A leucine in a loop between a helix and a strand, flanked by an aspartate and a phenylalanine, offers a hydrophobic foothold on this helix-turn-helix domain-containing protein from Actinomycetes. The binder is a nanobody, with three recognition loops, CDR1 to CDR3. All structures and outcomes here are predictions from a modelled interface, not measurements.

Target sequence: MITSSLTHEELLRLPAIVDLSTAARALGVGRTKAYELAKQDLFPCSVLRIGTSYRVRTADLLRLVGIERHGADQEDPSDRTGG

Starting nanobody: QVQLVESGGGLVQPGGSLRLSCAASGSIASYGIIGWYRQAPGKQRELVAHISRRGRTGYADSVKGRFTISRDNAKNTVYLQMNSLKPEDTAVYYCNEVIALFDGDFIVFRPLNGSWGQGTQVTVSS

This is the structural model for those sequences.
């Protein structure tokens, strides 16, 4: 269940590349938890690391929150699965 | 948009091995985590293995030590090598993109979308 902290319009106005803090807001994940996922290579999409900075493509964020630019809408992501 | 197609299932004897393939139609390299699930008759679908973009893996306790997940980004394919197969491994196997989330202090893995492929049947029987 991905609930963004940003509105649909705010998501569409993001730069092409954003930092991890902004990506966390886009995915509705706490900042500390987002960095922990990135460190474990468990962030939901590609993360480019440049020195001490993490960078994320906005297109990947839009795909994850279900904002389609070219195709028909998909249904929401599915059920909980125990880990 | 990525479509995942499962293959490699079949009938094997207990103790045998199979290798499943999860082929992507498009670039899978930009996505984070791919998981293999299975669903036995009358049971709920369960995650058995997952692999991150850089190769970090995780396994369900029931398959640890017997199954190995691997990823070949050049071929846009994720594999599940299943060794020492048991009758309880009998199921339809599916692959899907998964997302890692915190549930309290624990990391849980959920399918990114609710669409599933046809899967590939694995039957372990003497």
């Amino acid at each position: 269940m991905i609930t963004s902290s940003l509105t649909h319009e705010e998501l569409l106005r993001l730069p092409a590349i954003v930092d991890l803090s902004t990506a966390a807001r886009a995915l509705g994940v706490g900042r500390t938890k987002a960095y922990e996922l990135a460190k474990q290579d468990l962030f939901p999409c590609s993360v480019l690391r440049i020195g001490t900075s993490y960078r994320v493509r906005t297109a990947d964020l839009l795909r994850l929150v279900g904002i389609e630019r070219h195709g028909a809408d998909q249904e929401d992501p599915s059920d909980r699965t125990g880990g | 948009q990525v479509q995942l197609v499962e293959s490699g299932g079949g009938l094997v004897q207990p103790g045998g091995s199979l290798r499943l393939s999860c082929a992507a139609s498009g670039s899978i390299a930009s996505y984070g985590i791919i998981g293999w699930y299975r669903q036995a008759p009358g049971k709920q679908r369960e995650l058995v293995a997952h692999i991150s973009r850089r190769g970090r893996t995780g396994y369900a306790d029931s398959v640890k030590g017997r199954f190995t997940i691997s990823r070949d980004n050049a071929k846009n394919t994720v594999y599940l090598q299943m060794n020492s197969l048991k009758p309880e491994d009998t199921a339809v196997y599916y692959c899907n993109e998964v997302i890692a989330l915190f549930d309290g202090d624990f990391i849980v893995f959920r399918p990114l979308n609710g669409s599933w492929g046809q899967g590939t049947q694995v039957t372990v029987s003497s």

Numbering runs sequentially along each chain, not by an antibody scheme. Initially, nanobody Ile33, Ile107 and Phe109 surround that leucine, the target's Leu42. Each step mutates the baseline, the best nanobody so far.

## Step 1: Aromatic and polar contacts

Y31F changes a CDR1 tyrosine resting on target Arg63. In CDR2, S52T and R53S replace residues hydrogen-bonded to target Asp41 and Ser46, respectively.

The variant outperforms the start in silico by a wide margin and becomes the baseline. Phe31 and Thr52 preserve the old contacts, while Ser53 bonds to target Asp41 and still touches Ser46. Nanobody Ser30 gains a bond to target Asp60. Paired hydroxyls plausibly suit the Asp41 carboxylate, though no mutation can be credited alone.

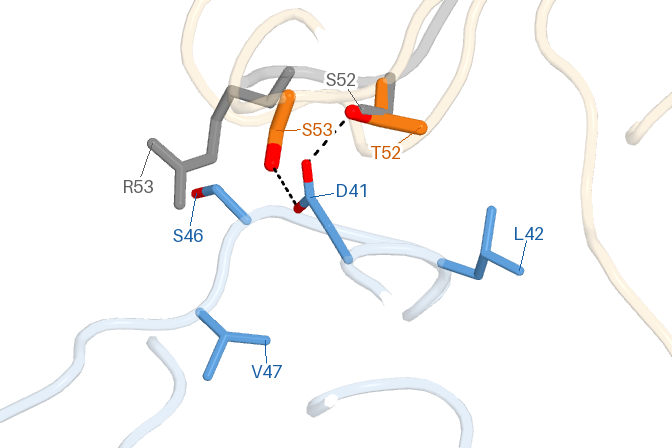
R53S and S52T near target Asp41 and Ser46, with old side chains gray, new ones orange and target residues blue. In every panel, a dashed line is a polar contact in that particular model; only those that persist from model to model count as bonds in the text.

## Step 2: Positions 30 and 114

S30N replaces a CDR1 serine that bonds to target Asp60 and pairs with the backbone of Ser46. G114K alters a CDR3 glycine with no lasting contact.

The calculation favors the pair, and both carry forward. Asn30 retains the backbone pairing, bonds to target Arg57 and packs against Arg57 and Asp60. An amide may suit this spot between opposite charges. Lys114 has no regular partner in this model.

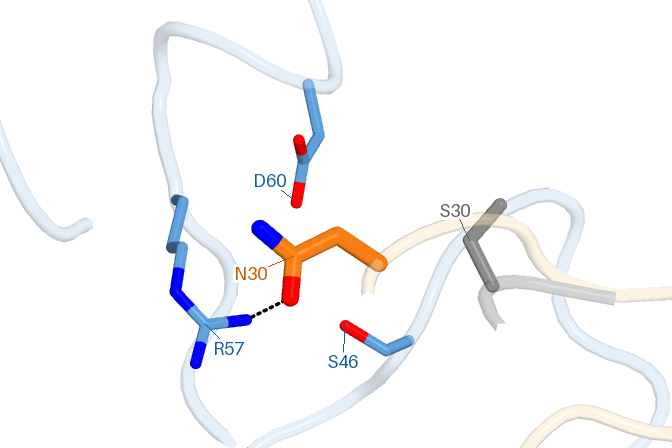
S30N beside target Ser46, Arg57 and Asp60.

## Step 3: Redistributing the rings

F31S removes the ring on target Arg63, and A100F enlarges a CDR3 alanine against Leu42. F102Y adds a hydroxyl to a ring lying on the target helix at Lys33, Glu36 and Leu37.

This design ranks far worse, and no reliable complex emerges. Lost packing at position 31 or crowding at 100 could be responsible.

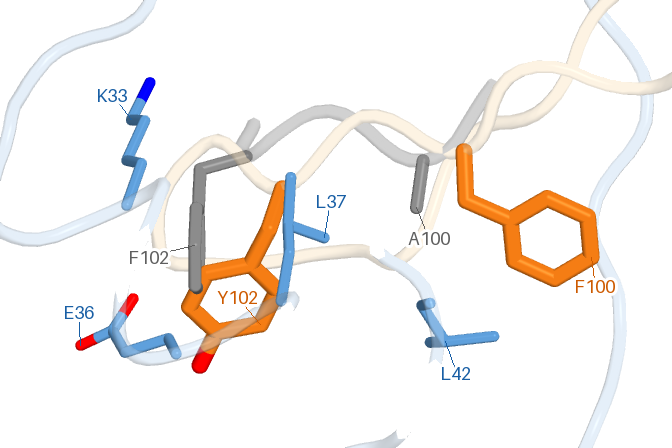
F102Y and A100F with target Lys33, Glu36, Leu37 and Leu42.

## Step 4: Two tyrosines

N30Y replaces the amide bonded to target Arg57, and F31Y restores the original tyrosine against Arg63.

The variant comes out far behind in the prediction. Both rings pack on their arginines, but Tyr30 loses the Arg57 hydrogen bond and the Asp60 contact. A ring probably fits this polar spot less well than an amide, although reverting position 31 may also cost something.

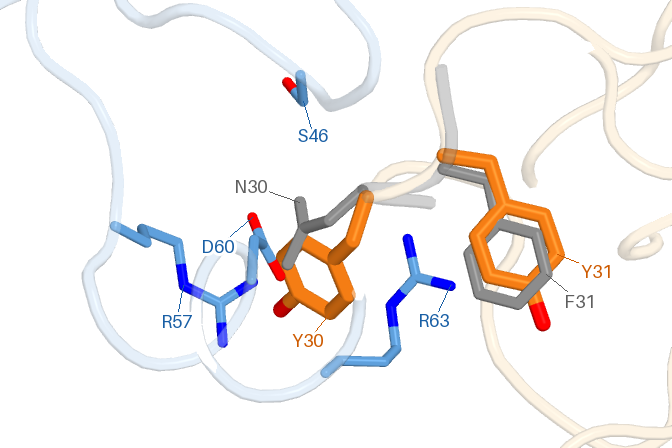
N30Y and F31Y facing target Ser46, Arg57, Asp60 and Arg63.

## Step 5: Aromatics at 54 and 102

R54F replaces a CDR2 arginine that bonds through its backbone to target Asp41 and packs against Asp41 and the like-charged Arg49. F102W enlarges the ring on the target helix, and K114R changes an unpartnered lysine.

Predicted binding is much weaker, and the placement becomes uncertain. Any relief from removing a like charge is apparently outweighed, perhaps by the bulk of the new rings.

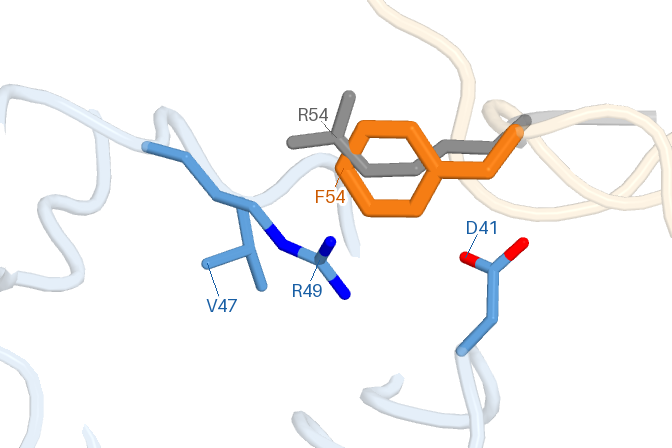
R54F near target Asp41, Val47 and Arg49.

## Step 6: Along CDR3

F109S takes a ring off target Leu42. R110I and K114H change residues without persistent contacts.

The calculation strongly disfavors this set. None of the new residues engages the target consistently, and nanobody Leu112 leaves target Ile67. Reduced hydrophobic cover may contribute, as may the loss of two positive charges.

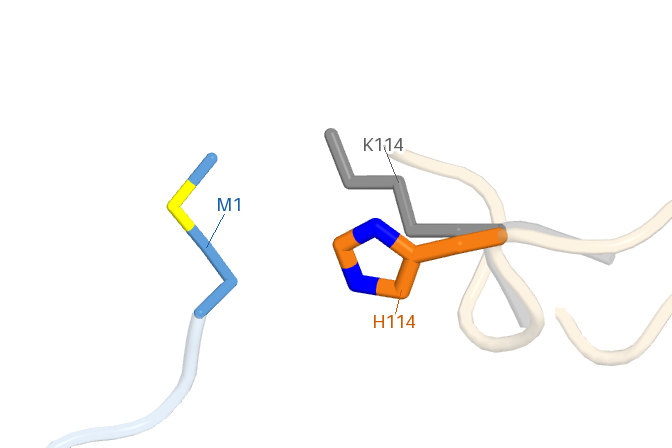
K114H with target Met1, the old binder laid onto the new pose.

## Step 7: Lysine, valine and glutamine

N30K replaces the partner of target Arg57, T52V removes a hydroxyl bonded to Asp41, and R110Q changes a residue that makes no regular contact.

The design underperforms badly in silico. Lys30 keeps only the backbone pairing and brings positive charge near target Arg63. Val52, shaped much like threonine, still packs on Asp41 but cannot bond to it with its side chain. Lost hydrogen bonds and repulsion are likely causes.

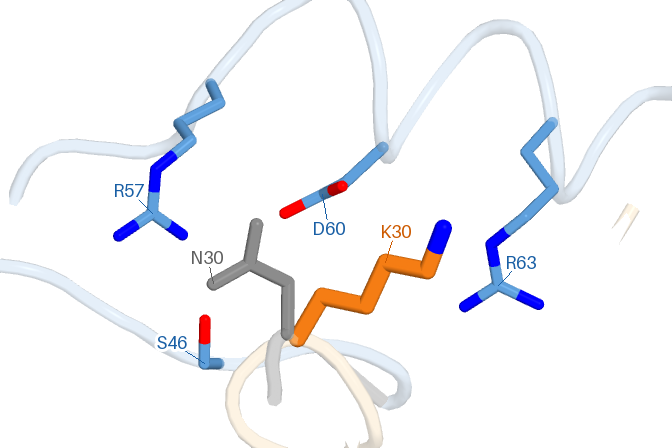
N30K among target Ser46, Arg57, Asp60 and Arg63.

## Step 8: Methionine and tyrosine

I33M changes a CDR1 contact with target Leu42, while R54Y replaces the arginine against Asp41 and Arg49.

The pair ranks far below the baseline. Both residues keep their contacts, and Tyr54 even bonds to the backbone of target Val47. However, the nanobody shifts: its Phe102 loses target Glu36 and its Ile107 loses Leu42. The local gain seems to come at the expense of the overall fit.

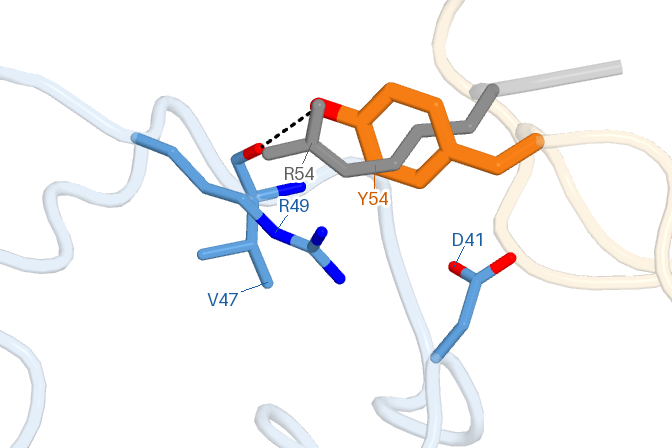
R54Y beside target Asp41, Val47 and Arg49.

## Step 9: Reshaping hydrophobic contacts

F31W enlarges the ring on target Arg63. I33P and F109L alter two residues touching Leu42.

This variant comes out ahead in the prediction and becomes the baseline. Trp31 stays on Arg63 and Pro33 on Leu42, which Leu109 only grazes, so close packing from position 109 is evidently dispensable here. The contacts do not explain the gain. Tryptophan may give the arginine a broader face, and proline may stiffen CDR1.

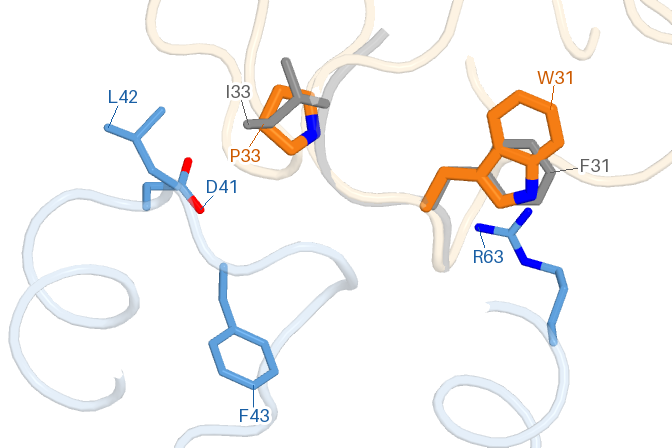
F31W and I33P with target Leu42 and Arg63.

## Step 10: Proline and isoleucine

N30P replaces the asparagine bonded to target Ser46 and Arg57. R54I puts a branched side chain where arginine meets Asp41 and Arg49.

The result ranks much worse, with no trustworthy docking. Proline lacks both a backbone NH and a polar side chain, so it could dismantle the bonds at position 30.

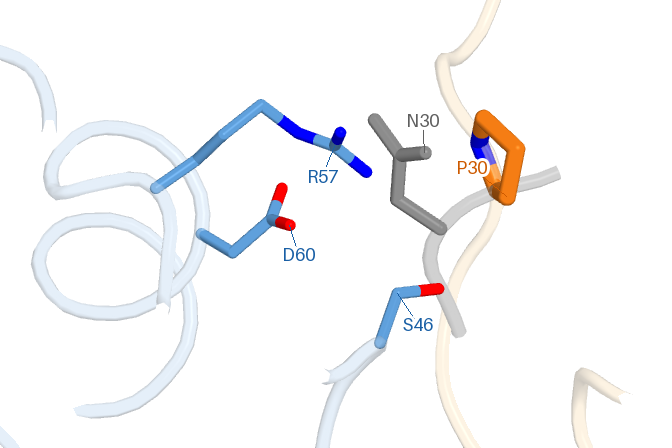
N30P near target Ser46, Arg57 and Asp60.

## Step 11: Three larger residues

N30H changes the amide against target Arg57 and Asp60. G32I replaces a CDR1 glycine whose backbone bonds to that of target Pro44, and N113F alters a CDR3 residue that brushes Ile67.

The calculation puts this design far behind and cannot place it with confidence. Glycine lets backbones approach closely, which isoleucine may prevent.

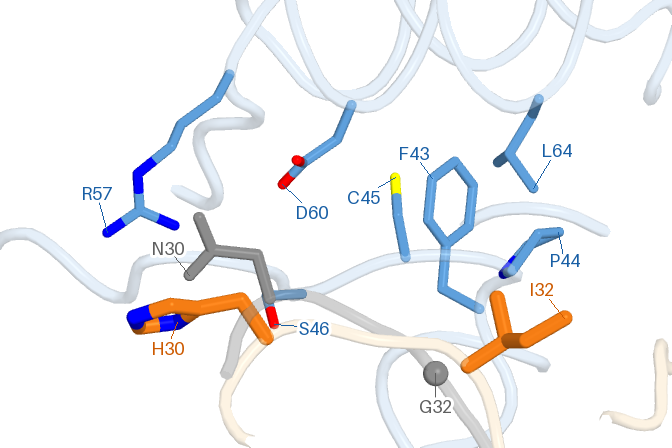
N30H and G32I with target Pro44, Ser46, Arg57 and Asp60.

## Step 12: Charged side chains

G32R replaces the glycine at target Pro44. In CDR3, E97D shortens the glutamate salt-bridged to Arg63, and L112K puts charge where leucine meets Ile67.

The variant is heavily disfavored, and its orientation is unresolved. Crowding, a carboxylate with too little reach and a charge against hydrophobic surface are all possible causes.

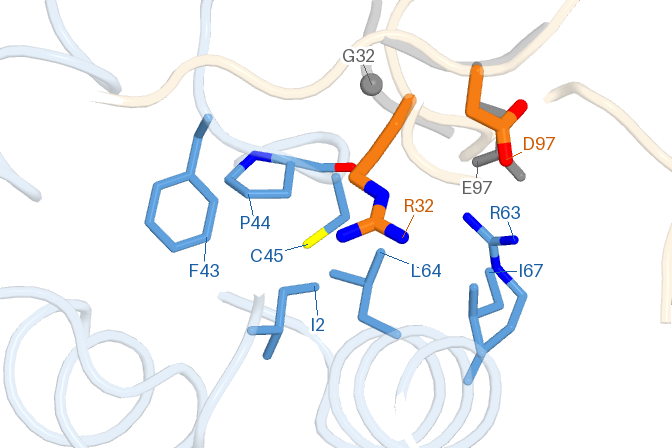
G32R and E97D, laid onto the baseline's pose, near target Pro44 and Arg63.

## Step 13: Lysine and aspartate

P33K and I107D replace two nonpolar residues packed against target Leu42.

The design is predicted to bind far more weakly, without a dependable arrangement. Charged groups would probably have to shed water beside a leucine that offers nothing in return.

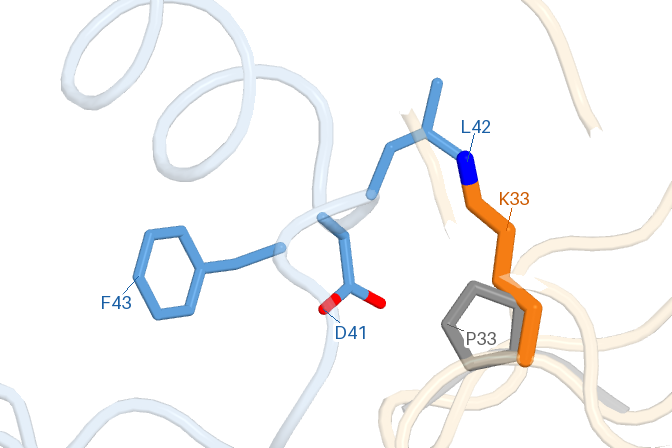
P33K, laid onto the baseline's pose, beside target Asp41, Leu42 and Phe43.

## Step 14: Positions 32 and 52

G32Q adds a side chain to the glycine paired with target Pro44. T52D replaces the threonine bonded to Asp41.

The pair falls far behind in silico and yields no credible complex. Asp52 would likely repel target Asp41, and glutamine may obstruct the backbone pairing.

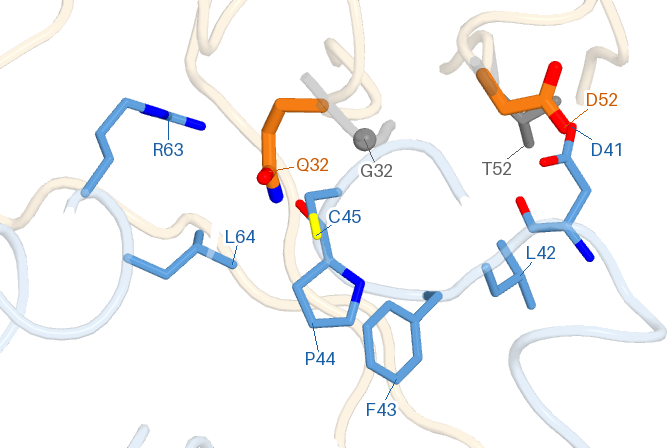
G32Q and T52D, laid onto the baseline's pose, near target Asp41 and Pro44.

## Step 15: Moving arginines

S53R reverts a serine bonded to target Asp41, R54Y replaces the arginine beside Arg49, and E97R reverses the charge paired with Arg63.

The calculation ranks this variant far lower. Arg53 bonds to target Ser46 instead of Asp41, Tyr54 loses touch with Arg49, and the salt bridge at position 97 disappears. Nanobody Asn30 also stops packing on target Arg57 and Asp60. The charge reversal is a plausible culprit among several.

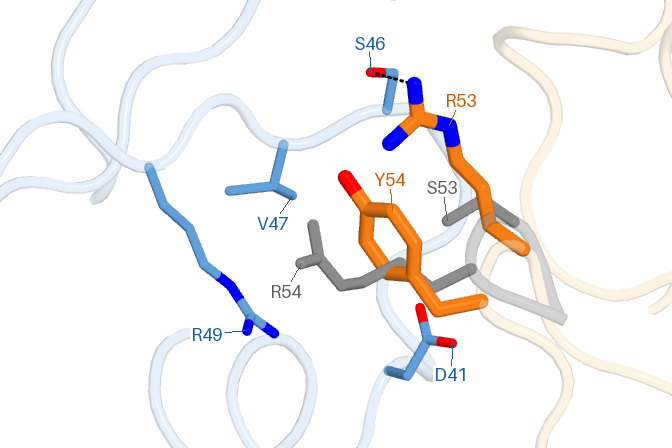
R54Y and S53R with target Asp41, Ser46 and Arg49.

## Step 16: Positions 56, 100 and 101

R56T changes a CDR2 arginine that skims target Gln40 and Asp41. A100N replaces the alanine on Leu42, and L101M a leucine scarcely touching Met1.

This set greatly underperforms in silico, leaving the binding geometry in doubt. Position 100, the only firm contact changed, may have little room for a larger residue.

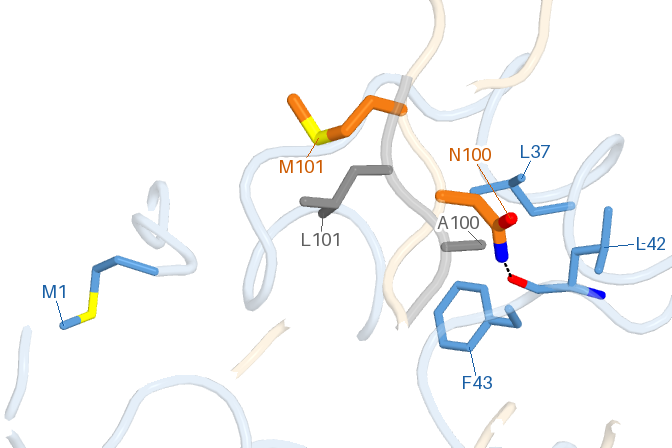
A100N and L101M near target Met1, Leu37 and Leu42.

## Step 17: Valine and glutamine

G32V replaces the glycine at target Pro44, and R54Q neutralizes the arginine against Asp41 and Arg49.

Predicted binding is far weaker, with no convincing placement. Every replacement at either position has ranked poorly, though always alongside other mutations. Position 32 may lack space for a side chain, and Arg54 may benefit from the nearby target Asp41.

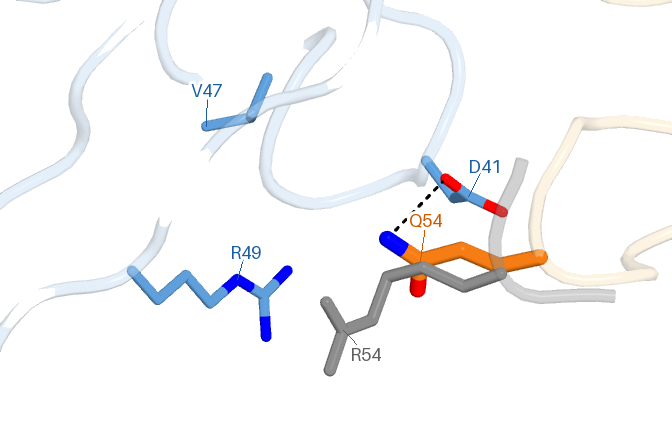
R54Q beside target Asp41, Val47 and Arg49.

## What the target asks of a binder

The best design comes from step 9 and ranks far above the start. It carries S30N, Y31W, I33P, S52T, R53S, F109L and G114K, and in its confidently modelled interface Lys114 forms a salt bridge with target Glu75.

Final nanobody: QVQLVESGGGLVQPGGSLRLSCAASGSIANWGPIGWYRQAPGKQRELVAHITSRGRTGYADSVKGRFTISRDNAKNTVYLQMNSLKPEDTAVYYCNEVIALFDGDFIVLRPLNKSWGQGTQVTVSS

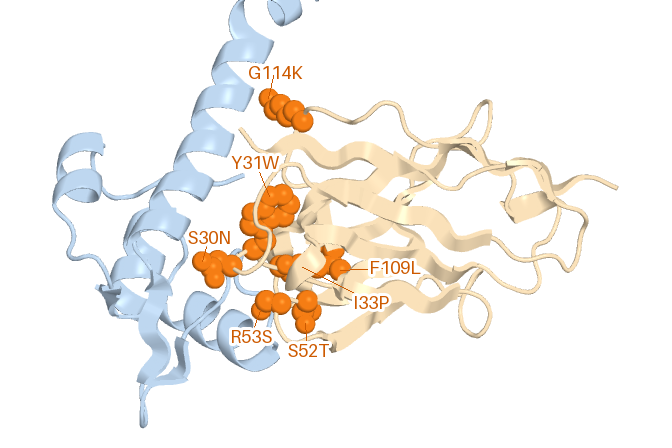
The final complex, with the target pale blue, the nanobody pale orange and side chains that differ from the start as orange spheres.

Since mutations came in groups, preferences at single positions are inferences. The predictions favor nonpolar cover for target Leu42, from nanobody Pro33, Ala100 and Ile107, and small hydroxyl residues at 52 and 53 for target Asp41, with Arg54 alongside. They favor backbone pairing of nanobody Gly32 and Asn30 with target Pro44 and Ser46, the asparagine also bonding to Arg57. Target Arg63 is best met by an aromatic ring at 31 and a glutamate at 97, while nanobody Phe102 lies on the helix around target Leu37 and Leu112 meets target Ile67.

The predictions argue against charges beside target Leu42, an acid facing Asp41 and positive charge near Arg63. In the nanobody, they disfavor a side chain at 32, bulk at 30 or 100, and replacing Arg54 merely because it lies near a like charge.